User: The target is a nucleotidyltransferase domain-containing protein from Cyanobacteriota. Its site is a patch of helices and loops, and the binder is an antibody Fv.

Target sequence: MVISSPTTGVPLKAVTTALIEALSLPPQLFLFGSRARGDARPDSDIDLLVLVQQASLSPAERQQILRALRAALRPLQLPVAVDLVVVGHQDAKRLAGSRWHVVARALREGKELYVAN

Starting antibody: VH: DVQLQESGPSLVKPSQTLSLTCSVTGDSVTRDQWSWIRKFPGNRLEYMGYVASSGAAYYNPSLKSRISITRDTSKNQYYLDLNSVTTEDTATYYCANLRRNYWGQGTLVTVSA VL: DIVLTQSPATLSVTPGNSVSLSCRASQSINNNFHWYQQKSHESPRLLIKAISTRVSGIPSRFSGSGSGTDFTLSINSVETEDFGMYFCQQVGLFMTTFGGGTKLEIK

Folding the sequences together gives this model.
């Protein structure tokens, strides 16, 4: 691969494990943005779509999930920011056709992260 | 092989704090989620809460003002503290990792004057 | 929070007969729904995960079905070792809920 690895300078395996273990129902995670496209700088943010198993989320539920995910990342002391976009699976399907929505963009360019082995 | 074992007092007086230890062997308490569940004399199960890999804890709202779940990673143990107990807290207490389907043997705690 | 209501509370059956245990959820749930068995003086044992998937080692006489708010555990040709408590469970974002249980006893 000629382009920069999405793991350059960032322990994506540790991030993936931490986020999957943060919720009682494991989410699907997709890397998107510059690190997925291969045009990231070393100091670029990590953009993650967090697809939860709930169909849709209230604003309060989304905030509760965000707090849990941020708490899970804090011990990793990451050198770059992690931007989290959290969405329910039916909301993601409904938004997937949108031209402008960040969720649709993330689904088109996203690369799934998972713990192998 | 993973084993969870509860330990602590079998008798606690009302208004005191019920404190239990779960000792884990064969896996690390720094990973995944580690729970406490109790079974009342009428055979009803109640999920009490868990400590996550981050060290953050999440509690059943019915217990939130009285419950604390913590861990000691150097001893590979996690703990339940339940404050201000009454006779209604008499139950068999289990430690568990539900995602991995690990259960302790359970310990009966009686709350009595 | 989601409430799980199990019925009947007690079910008396002669070994060899078949039974069905009901669990009703207060809200529609997805496939994060499981069945447990608990015999006297034992820890709960996971029987069926994700509504209908038997855990390895569980006899084929156990089966699970349902969707939405209504779920059923079926036991074909009950054996004497099957007597005990049965609990349904749903897994939420941060909380797990158990049903009130059904006691399966010998008639």
């Amino acid at each position: 691969m000629v382009i920069s690895s999405p793991t350059t300078g960032v322990p994506l395996k540790a991030v993936t494990t931490a986020l999957i273990e943060a919720l009682s129902l494991p989410p699907q995670l997709f890397l998107f943005g510059s690190r997925a496209r291969g045009d990231a700088r070393p100091d670029s943010d990590i953009d993650l779509l967090v697809l939860v198993q709930q169909a849709s989320l209230s604003p309060a539920e989304r905030q509760q999930i965000l707090r849990a995910l941020r708490a899970a990342l804090r011990p990793l002391q990451l050198p770059v920011a992690v931007d989290l976009v959290v969405v329910g699976h039916q909301d993601a399907k409904r938004l997937a056709g949108s031209r402008w929505h960040v969720v649709a963009r993330a689904l088109r360019e996203g690369k799934e992260l998972y713990v192998a082995n | 092989d993973v084993q969870l074992q509860e330990s602590g007092p079998s008798l606690v007086k009302p208004s005191q704090t019920l404190s239990l230890t779960c000792s884990v062997t064969g896996d690390s308490v720094t990973r995944d989620q580690w729970s406490w569940i109790r079974k009342f004399p009428g055979n009803r199960l109640e999920y009490m809460g868990y400590v996550a890999s981050s060290g953050a804890a999440y509690y059943n709202p019915s217990l939130k003002s009285r419950i604390s779940i913590t861990r000691d990673t150097s001893k590979n143990q996690y703990y339940l503290d339940l404050n201000s107990v009454t006779t209604e807290d008499t139950a068999t207490y289990y430690c568990a990792n539900l995602r991995r389907n690990y259960w302790g043997q359970g310990t009966l705690v009686t709350v009595s004057a | 929070d989601i409430v799980l209501t199990q019925s009947p509370a007690t079910l008396s059956v002669t070994p060899g007969n078949s039974v069905s245990l009901s669990c009703r959820a207060s809200q529609s749930i997805n496939n994060n729904f499981h069945w447990y068995q608990q015999k006297s003086h034992e820890s709960p044992r996971l029987l069926i995960k994700a509504i209908s998937t038997r855990v390895s080692g569980i006899p084929s006489r156990f089966s699970g079905s349902g969707s939405g708010t209504d779920f059923t555990l079926s036991i074909n040709s009950v054996e004497t070792e099957d007597f005990g408590m049965y609990f349904c469970q749903q897994v939420g974002l941060f909380m797990t809920t158990f049903g009130g249980g059904t006691k399966l006893e010998i008639k």

How do they meet?

Expert: All structures and binding effects here are computed predictions, not experimental measurements. HC and LC mark the antibody's heavy and light chains, each numbered sequentially, and unprefixed residues belong to the target.

HC R31 forms a salt bridge with helical E21, while HC R99 hydrogen-bonds to the backbone of I20 and L23. LC V91 lies against loop residues S24 and L25, and LC L93 and LC F94 meet helical I65.

User: What does HC S54N do?

Expert: This variant is predicted to bind worse. HC S54, in CDR-H2, rests against A71. The larger asparagine may fit poorly there, but the variant has no reliable pose to confirm this. The starting design remains the template, the best so far on which each variant is built.

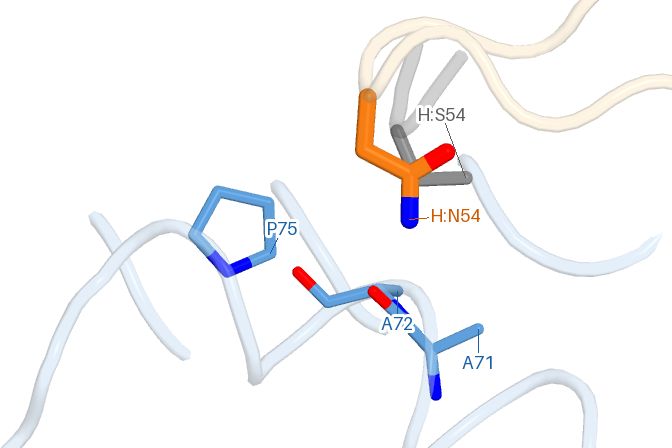
HC S54N is overlaid on the earlier pose near A71, A72 and P75, with the old side chain gray, the new orange and target residues blue. Dashes in these pictures mark polar contacts in a single prediction; the text goes by what most predictions agree on, which may be fewer bonds.

User: What about HC R31Y, HC Y58M and LC F94Y?

Expert: Together they are predicted to bind far more weakly. In the template, HC R31 pairs with E21, HC Y58 grazes A68, and LC F94 nestles among L23, Q64, I65 and A68. Losing the charge or burying a hydroxyl could hurt, though the new contacts are uncertain.

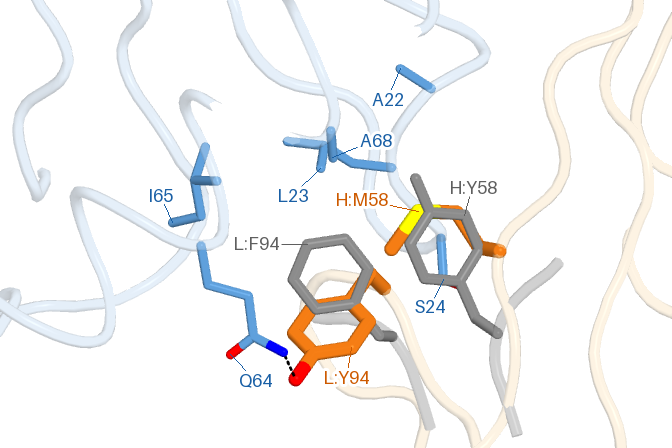
LC F94Y and HC Y58M are shown with L23, Q64, I65 and A68.

User: And HC D32F, HC Q33L and LC N32Y?

Expert: This variant is predicted to bind better and becomes the template. In CDR-H1, HC F32 lies against E21 where aspartate makes a backbone hydrogen bond, and HC L33 trades bonds to the target backbone for packing on L23 and S24. In CDR-L1, LC Y32 keeps the L25 contact and packs against Q53 instead of bonding to it.

HC R99 also gains P26, while LC L93 loses a backbone bond to S24. More nonpolar contact and one less negative charge near E21 plausibly help.

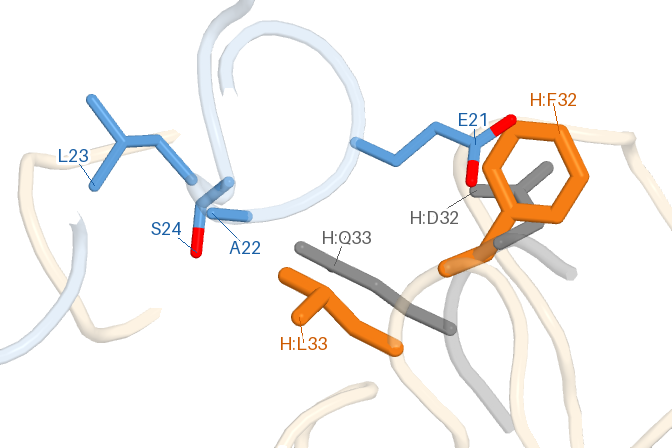
HC Q33L and HC D32F appear beside E21, A22, L23 and S24.

User: How do HC R31K, HC Y50R and LC Y32R fare?

Expert: The combination is predicted to bind worse. Lysine keeps the charge but hardly reaches E21, and LC R32 retains L25 without Q53. HC R50 bonds to S24, which tyrosine only brushes, and to the A22 backbone. The added bonds apparently cannot offset the losses.

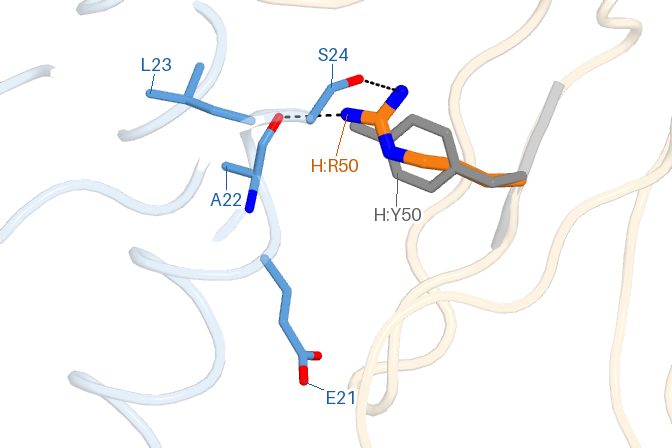
HC Y50R is shown near A22 and S24, with the old binder overlaid on the new pose.

User: What happens with HC R31N, HC Y58K and LC V91I?

Expert: The antibody is predicted to bind far worse. Asparagine cannot form the E21 salt bridge, lysine adds charge near A68, and isoleucine may crowd S24 and L25. With no dependable pose, these remain possibilities.

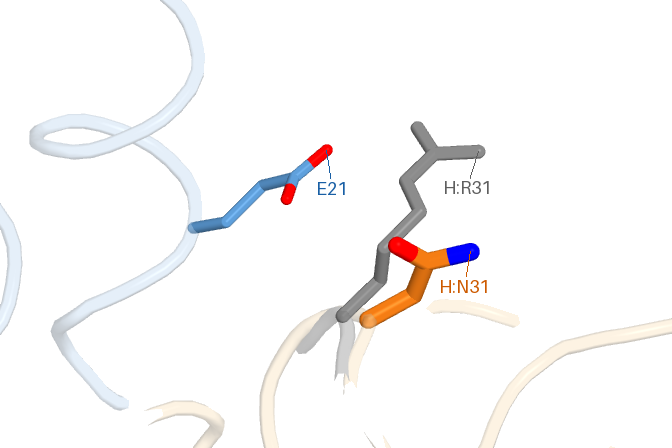
HC R31N is overlaid on the earlier pose beside E21.

User: And HC R31E with HC F32L?

Expert: This pair is predicted to bind much more weakly. Both template residues contact E21. Glutamate could repel it, and leucine offers less surface than the aromatic ring, but the variant's placement is unresolved.

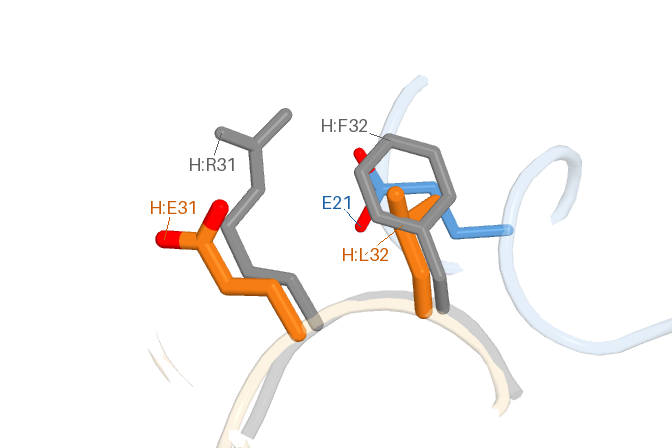
HC R31E and HC F32L are superimposed on the earlier pose near E21.

User: What about HC L33V and HC R99T?

Expert: They are predicted to bind far worse. Valine keeps S24 but loses L23. In CDR-H3, threonine only skims S24 and P26, without arginine's bonds to the I20 and L23 backbone. Both side chains seem too short, even though LC L93 regains its S24 bond.

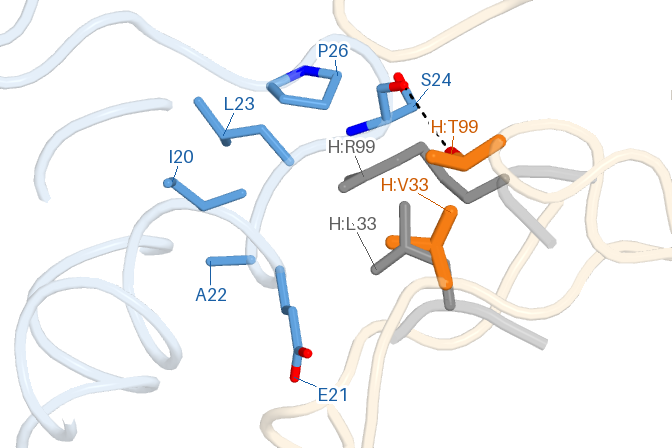
HC R99T and HC L33V are drawn with I20, L23, S24 and P26.

User: What do LC N30Y, LC V91W and LC L93Y do?

Expert: This variant is predicted to bind far more weakly. LC N30 only grazes L25 and Q53, but in CDR-L3, LC V91 already fits against S24 and L25, and LC L93 against Q54 and I65. Three aromatic rings may overfill this space, although no trustworthy pose emerges.

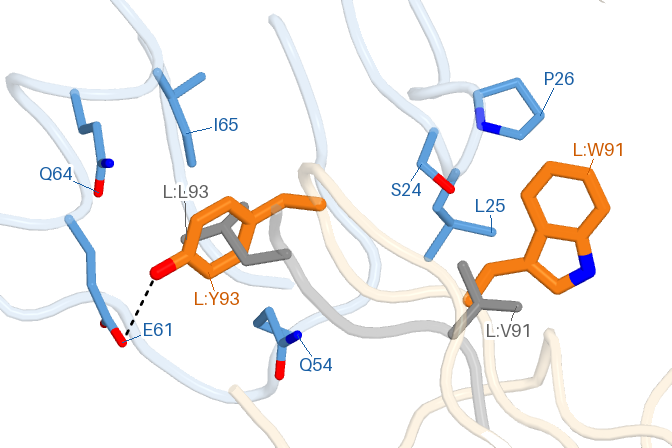
LC L93Y and LC V91W appear with S24, L25, Q54 and I65.

User: And HC R31Q alone?

Expert: It is predicted to bind far worse. Glutamine loses the E21 salt bridge and makes no lasting target contact. New hydrogen bonds from HC S53 to E21 and HC R99 to the S24 backbone do not compensate, suggesting that arginine's charge and reach matter.

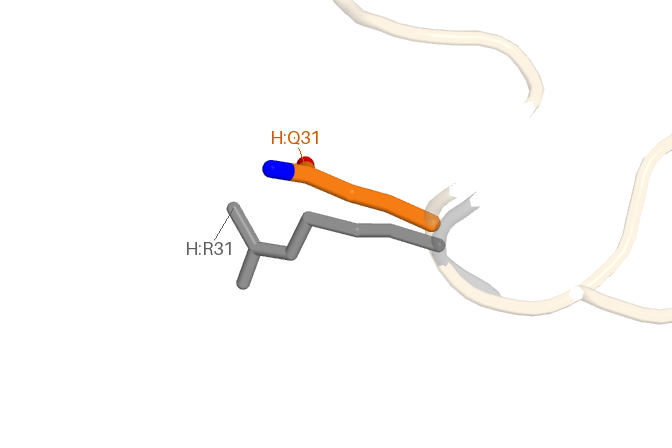
HC R31Q is shown with the old binder overlaid on the new pose and no target residue close enough to draw.

User: How about HC A56D and HC A57T?

Expert: The pair is predicted to bind more tightly, and both substitutions join the template. Neither CDR-H2 alanine has a steady target contact. Afterwards, aspartate just brushes A71 and threonine still has none. LC Y32 gains a hydrogen bond to Q53 and LC L93 a backbone bond to S24, so the benefit may be indirect.

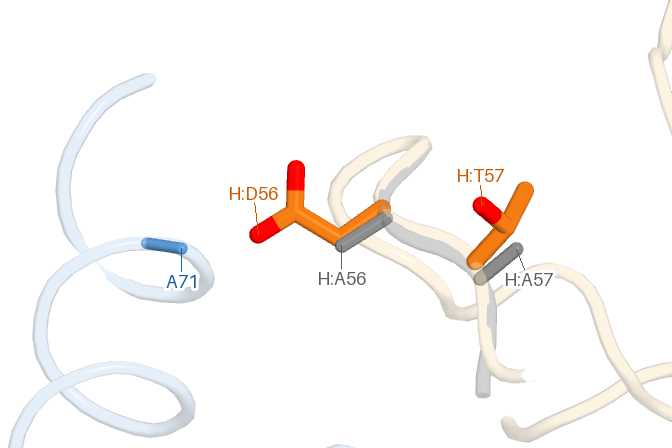
HC A56D and HC A57T are shown with A71.

User: What follows from HC F32L, HC L33V and HC R99I?

Expert: The result is predicted to bind much worse. The first two shrink side chains resting on E21 and S24, and isoleucine's side chain cannot donate arginine's hydrogen bonds to I20 and L23. Any of these could contribute, as the new pose is uncertain.

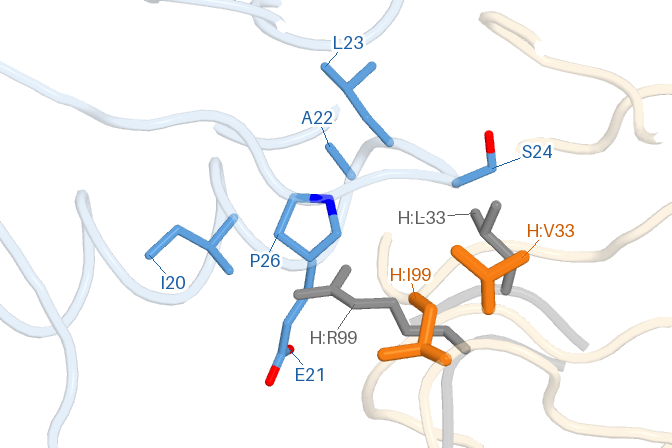
HC R99I and HC L33V appear near I20, L23, S24 and P26.

User: What if HC F32D and HC L33Q restore the starting residues?

Expert: That variant is predicted to bind more weakly. Glutamine replaces packing on S24 with hydrogen bonds to it and to the E21 and A22 backbone. HC D32 regains its backbone bond to E21 but brings like charges together. The HC R99 contact with P26 and the LC Y32 bond to Q53 disappear. This supports the hydrophobic pair, without separating its members.

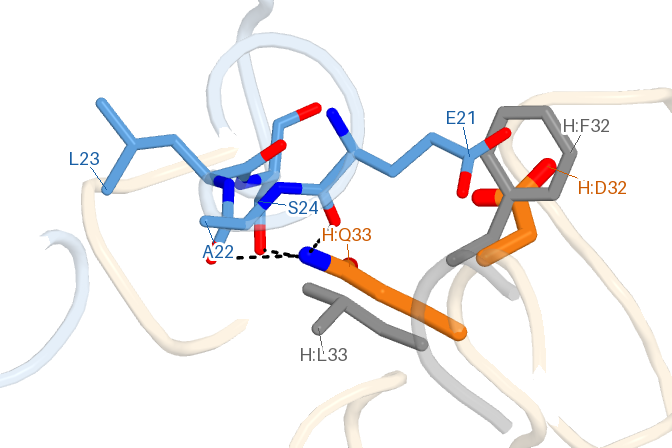
HC L33Q and HC F32D are drawn with E21, A22, L23 and S24.

User: And HC R31Y with LC L93F?

Expert: Together they are predicted to bind far worse. Tyrosine leaves E21 for P75, and HC S54 loses A71. LC F93 keeps S24, Q54 and I65, exchanging E61 for L25 and V52. The missing salt bridge is a likely cause, but phenylalanine's own effect is unknown.

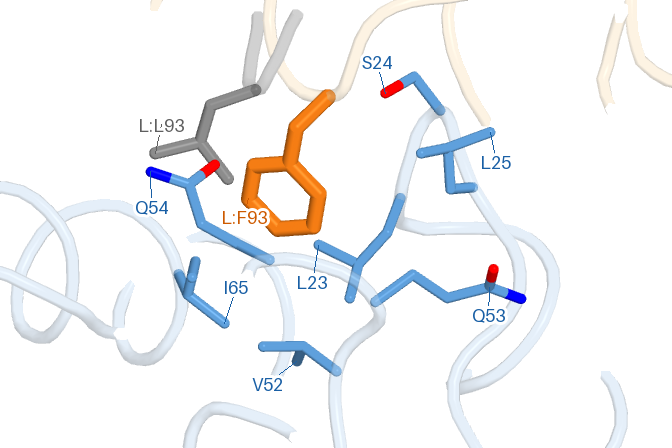
LC L93F is shown among S24, L25, V52, Q54 and I65.

User: What does LC I29G do?

Expert: It is predicted to bind better and is carried into the template. Neither residue at this CDR-L1 position steadily touches the target. Nearby LC Y32 gains packing against P26 and loses its hydrogen bond to Q53. Glycine may let the loop settle differently, though the contacts do not clearly explain the gain.

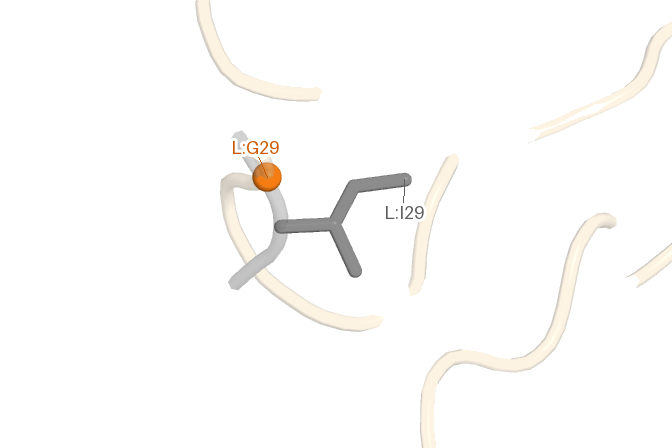
LC I29G is shown with no target residue near enough to draw.

User: And HC R31V?

Expert: With valine, the antibody is predicted to bind worse. The E21 salt bridge gives way to glancing contacts with A72 and P75. CDR-H2 gains contacts with Q64, R67 and A68 while losing one with A71, and LC L93 loses E61. The gains may cushion the loss of the charge pair.

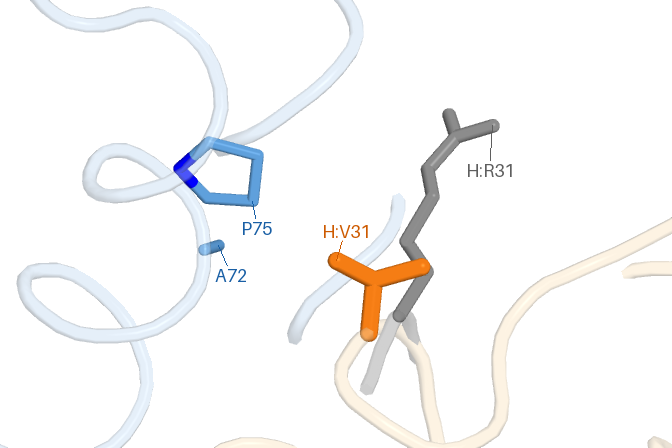
HC R31V appears near A72 and P75, with the old binder overlaid on the new pose.

User: How do HC R31K, HC S54P and HC R99H fare?

Expert: They are predicted to bind much more weakly. Lysine loses E21, while proline keeps A71. Histidine lies against E21 and S24 and bonds to the L23 backbone, but misses I20 and P26. The pose shifts and LC V91 loses S24, perhaps because both arginine anchors are gone.

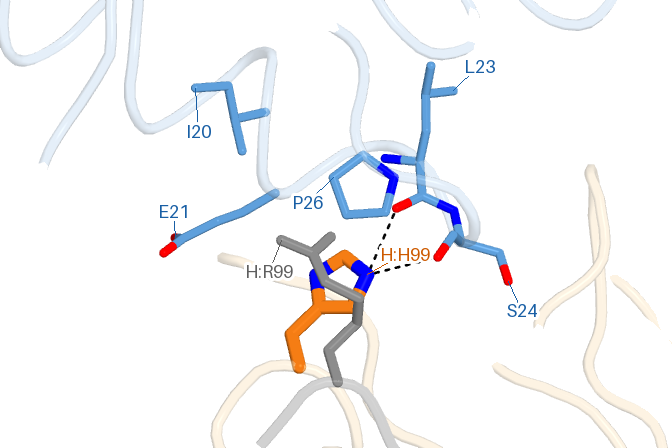
HC R99H is drawn with I20, E21, L23, S24 and P26.

User: What about HC A52Q, HC R99F and LC V91L?

Expert: This variant is predicted to bind far worse. Glutamine reaches Q64 and A68 where alanine has no steady contact, and HC D56 gains a salt bridge with R67. However, phenylalanine rests on E21 and P26 without arginine's backbone bonds, leucine keeps L25 but loses S24, and HC R31 loses its packing on E21. Extra CDR-H2 contacts apparently cannot replace that grip.

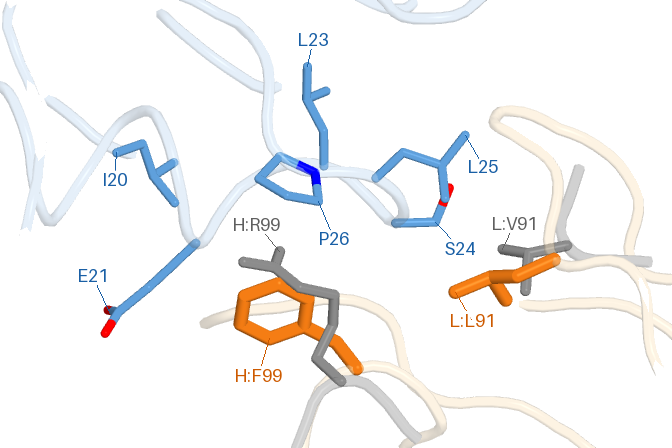
HC R99F and LC V91L appear with E21, S24, L25 and P26.

User: Which design is best overall?

Expert: The template carrying HC D32F, HC Q33L, HC A56D, HC A57T, LC I29G and LC N32Y is predicted to bind far better than the start, and its interface is modelled with confidence.

Final sequence: VH: DVQLQESGPSLVKPSQTLSLTCSVTGDSVTRFLWSWIRKFPGNRLEYMGYVASSGDTYYNPSLKSRISITRDTSKNQYYLDLNSVTTEDTATYYCANLRRNYWGQGTLVTVSA VL: DIVLTQSPATLSVTPGNSVSLSCRASQSGNNYFHWYQQKSHESPRLLIKAISTRVSGIPSRFSGSGSGTDFTLSINSVETEDFGMYFCQQVGLFMTTFGGGTKLEIK

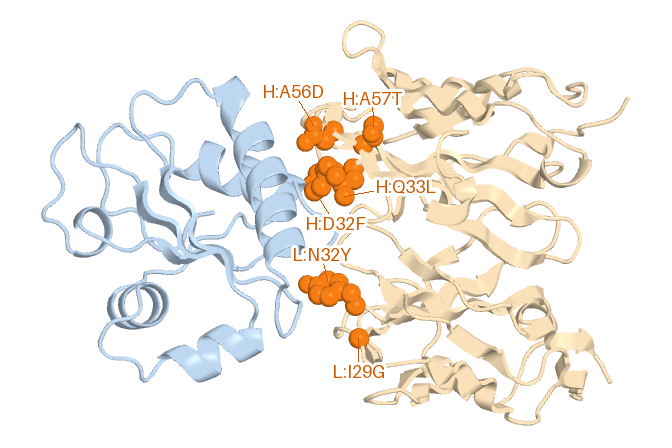
The final complex has the target pale blue, the binder pale orange and the side chains that differ from the start as orange spheres.

User: What does this target want from a binder?

Expert: The predictions favor two arginines: HC R31 for the E21 salt bridge, and HC R99 for the I20 and L23 backbone. Every variant replacing either fares worse, although only HC R31 is changed alone.

Around them, they favor hydrophobic or aromatic packing: HC F32 on E21, HC L33 on L23 and S24, and LC Y32 on L25, P26 and Q53. Nonpolar LC V91, LC L93 and LC F94 together cover S24, L25, Q54 and the helix around I65, while small HC S54 suits A71. LC G29 and the pair HC D56 and HC T57 seem to help indirectly.

The predictions argue against negative charge beside E21, several bulkier light-chain residues at once, and giving up the arginine anchors or hydrophobic packing for extra hydrogen bonds.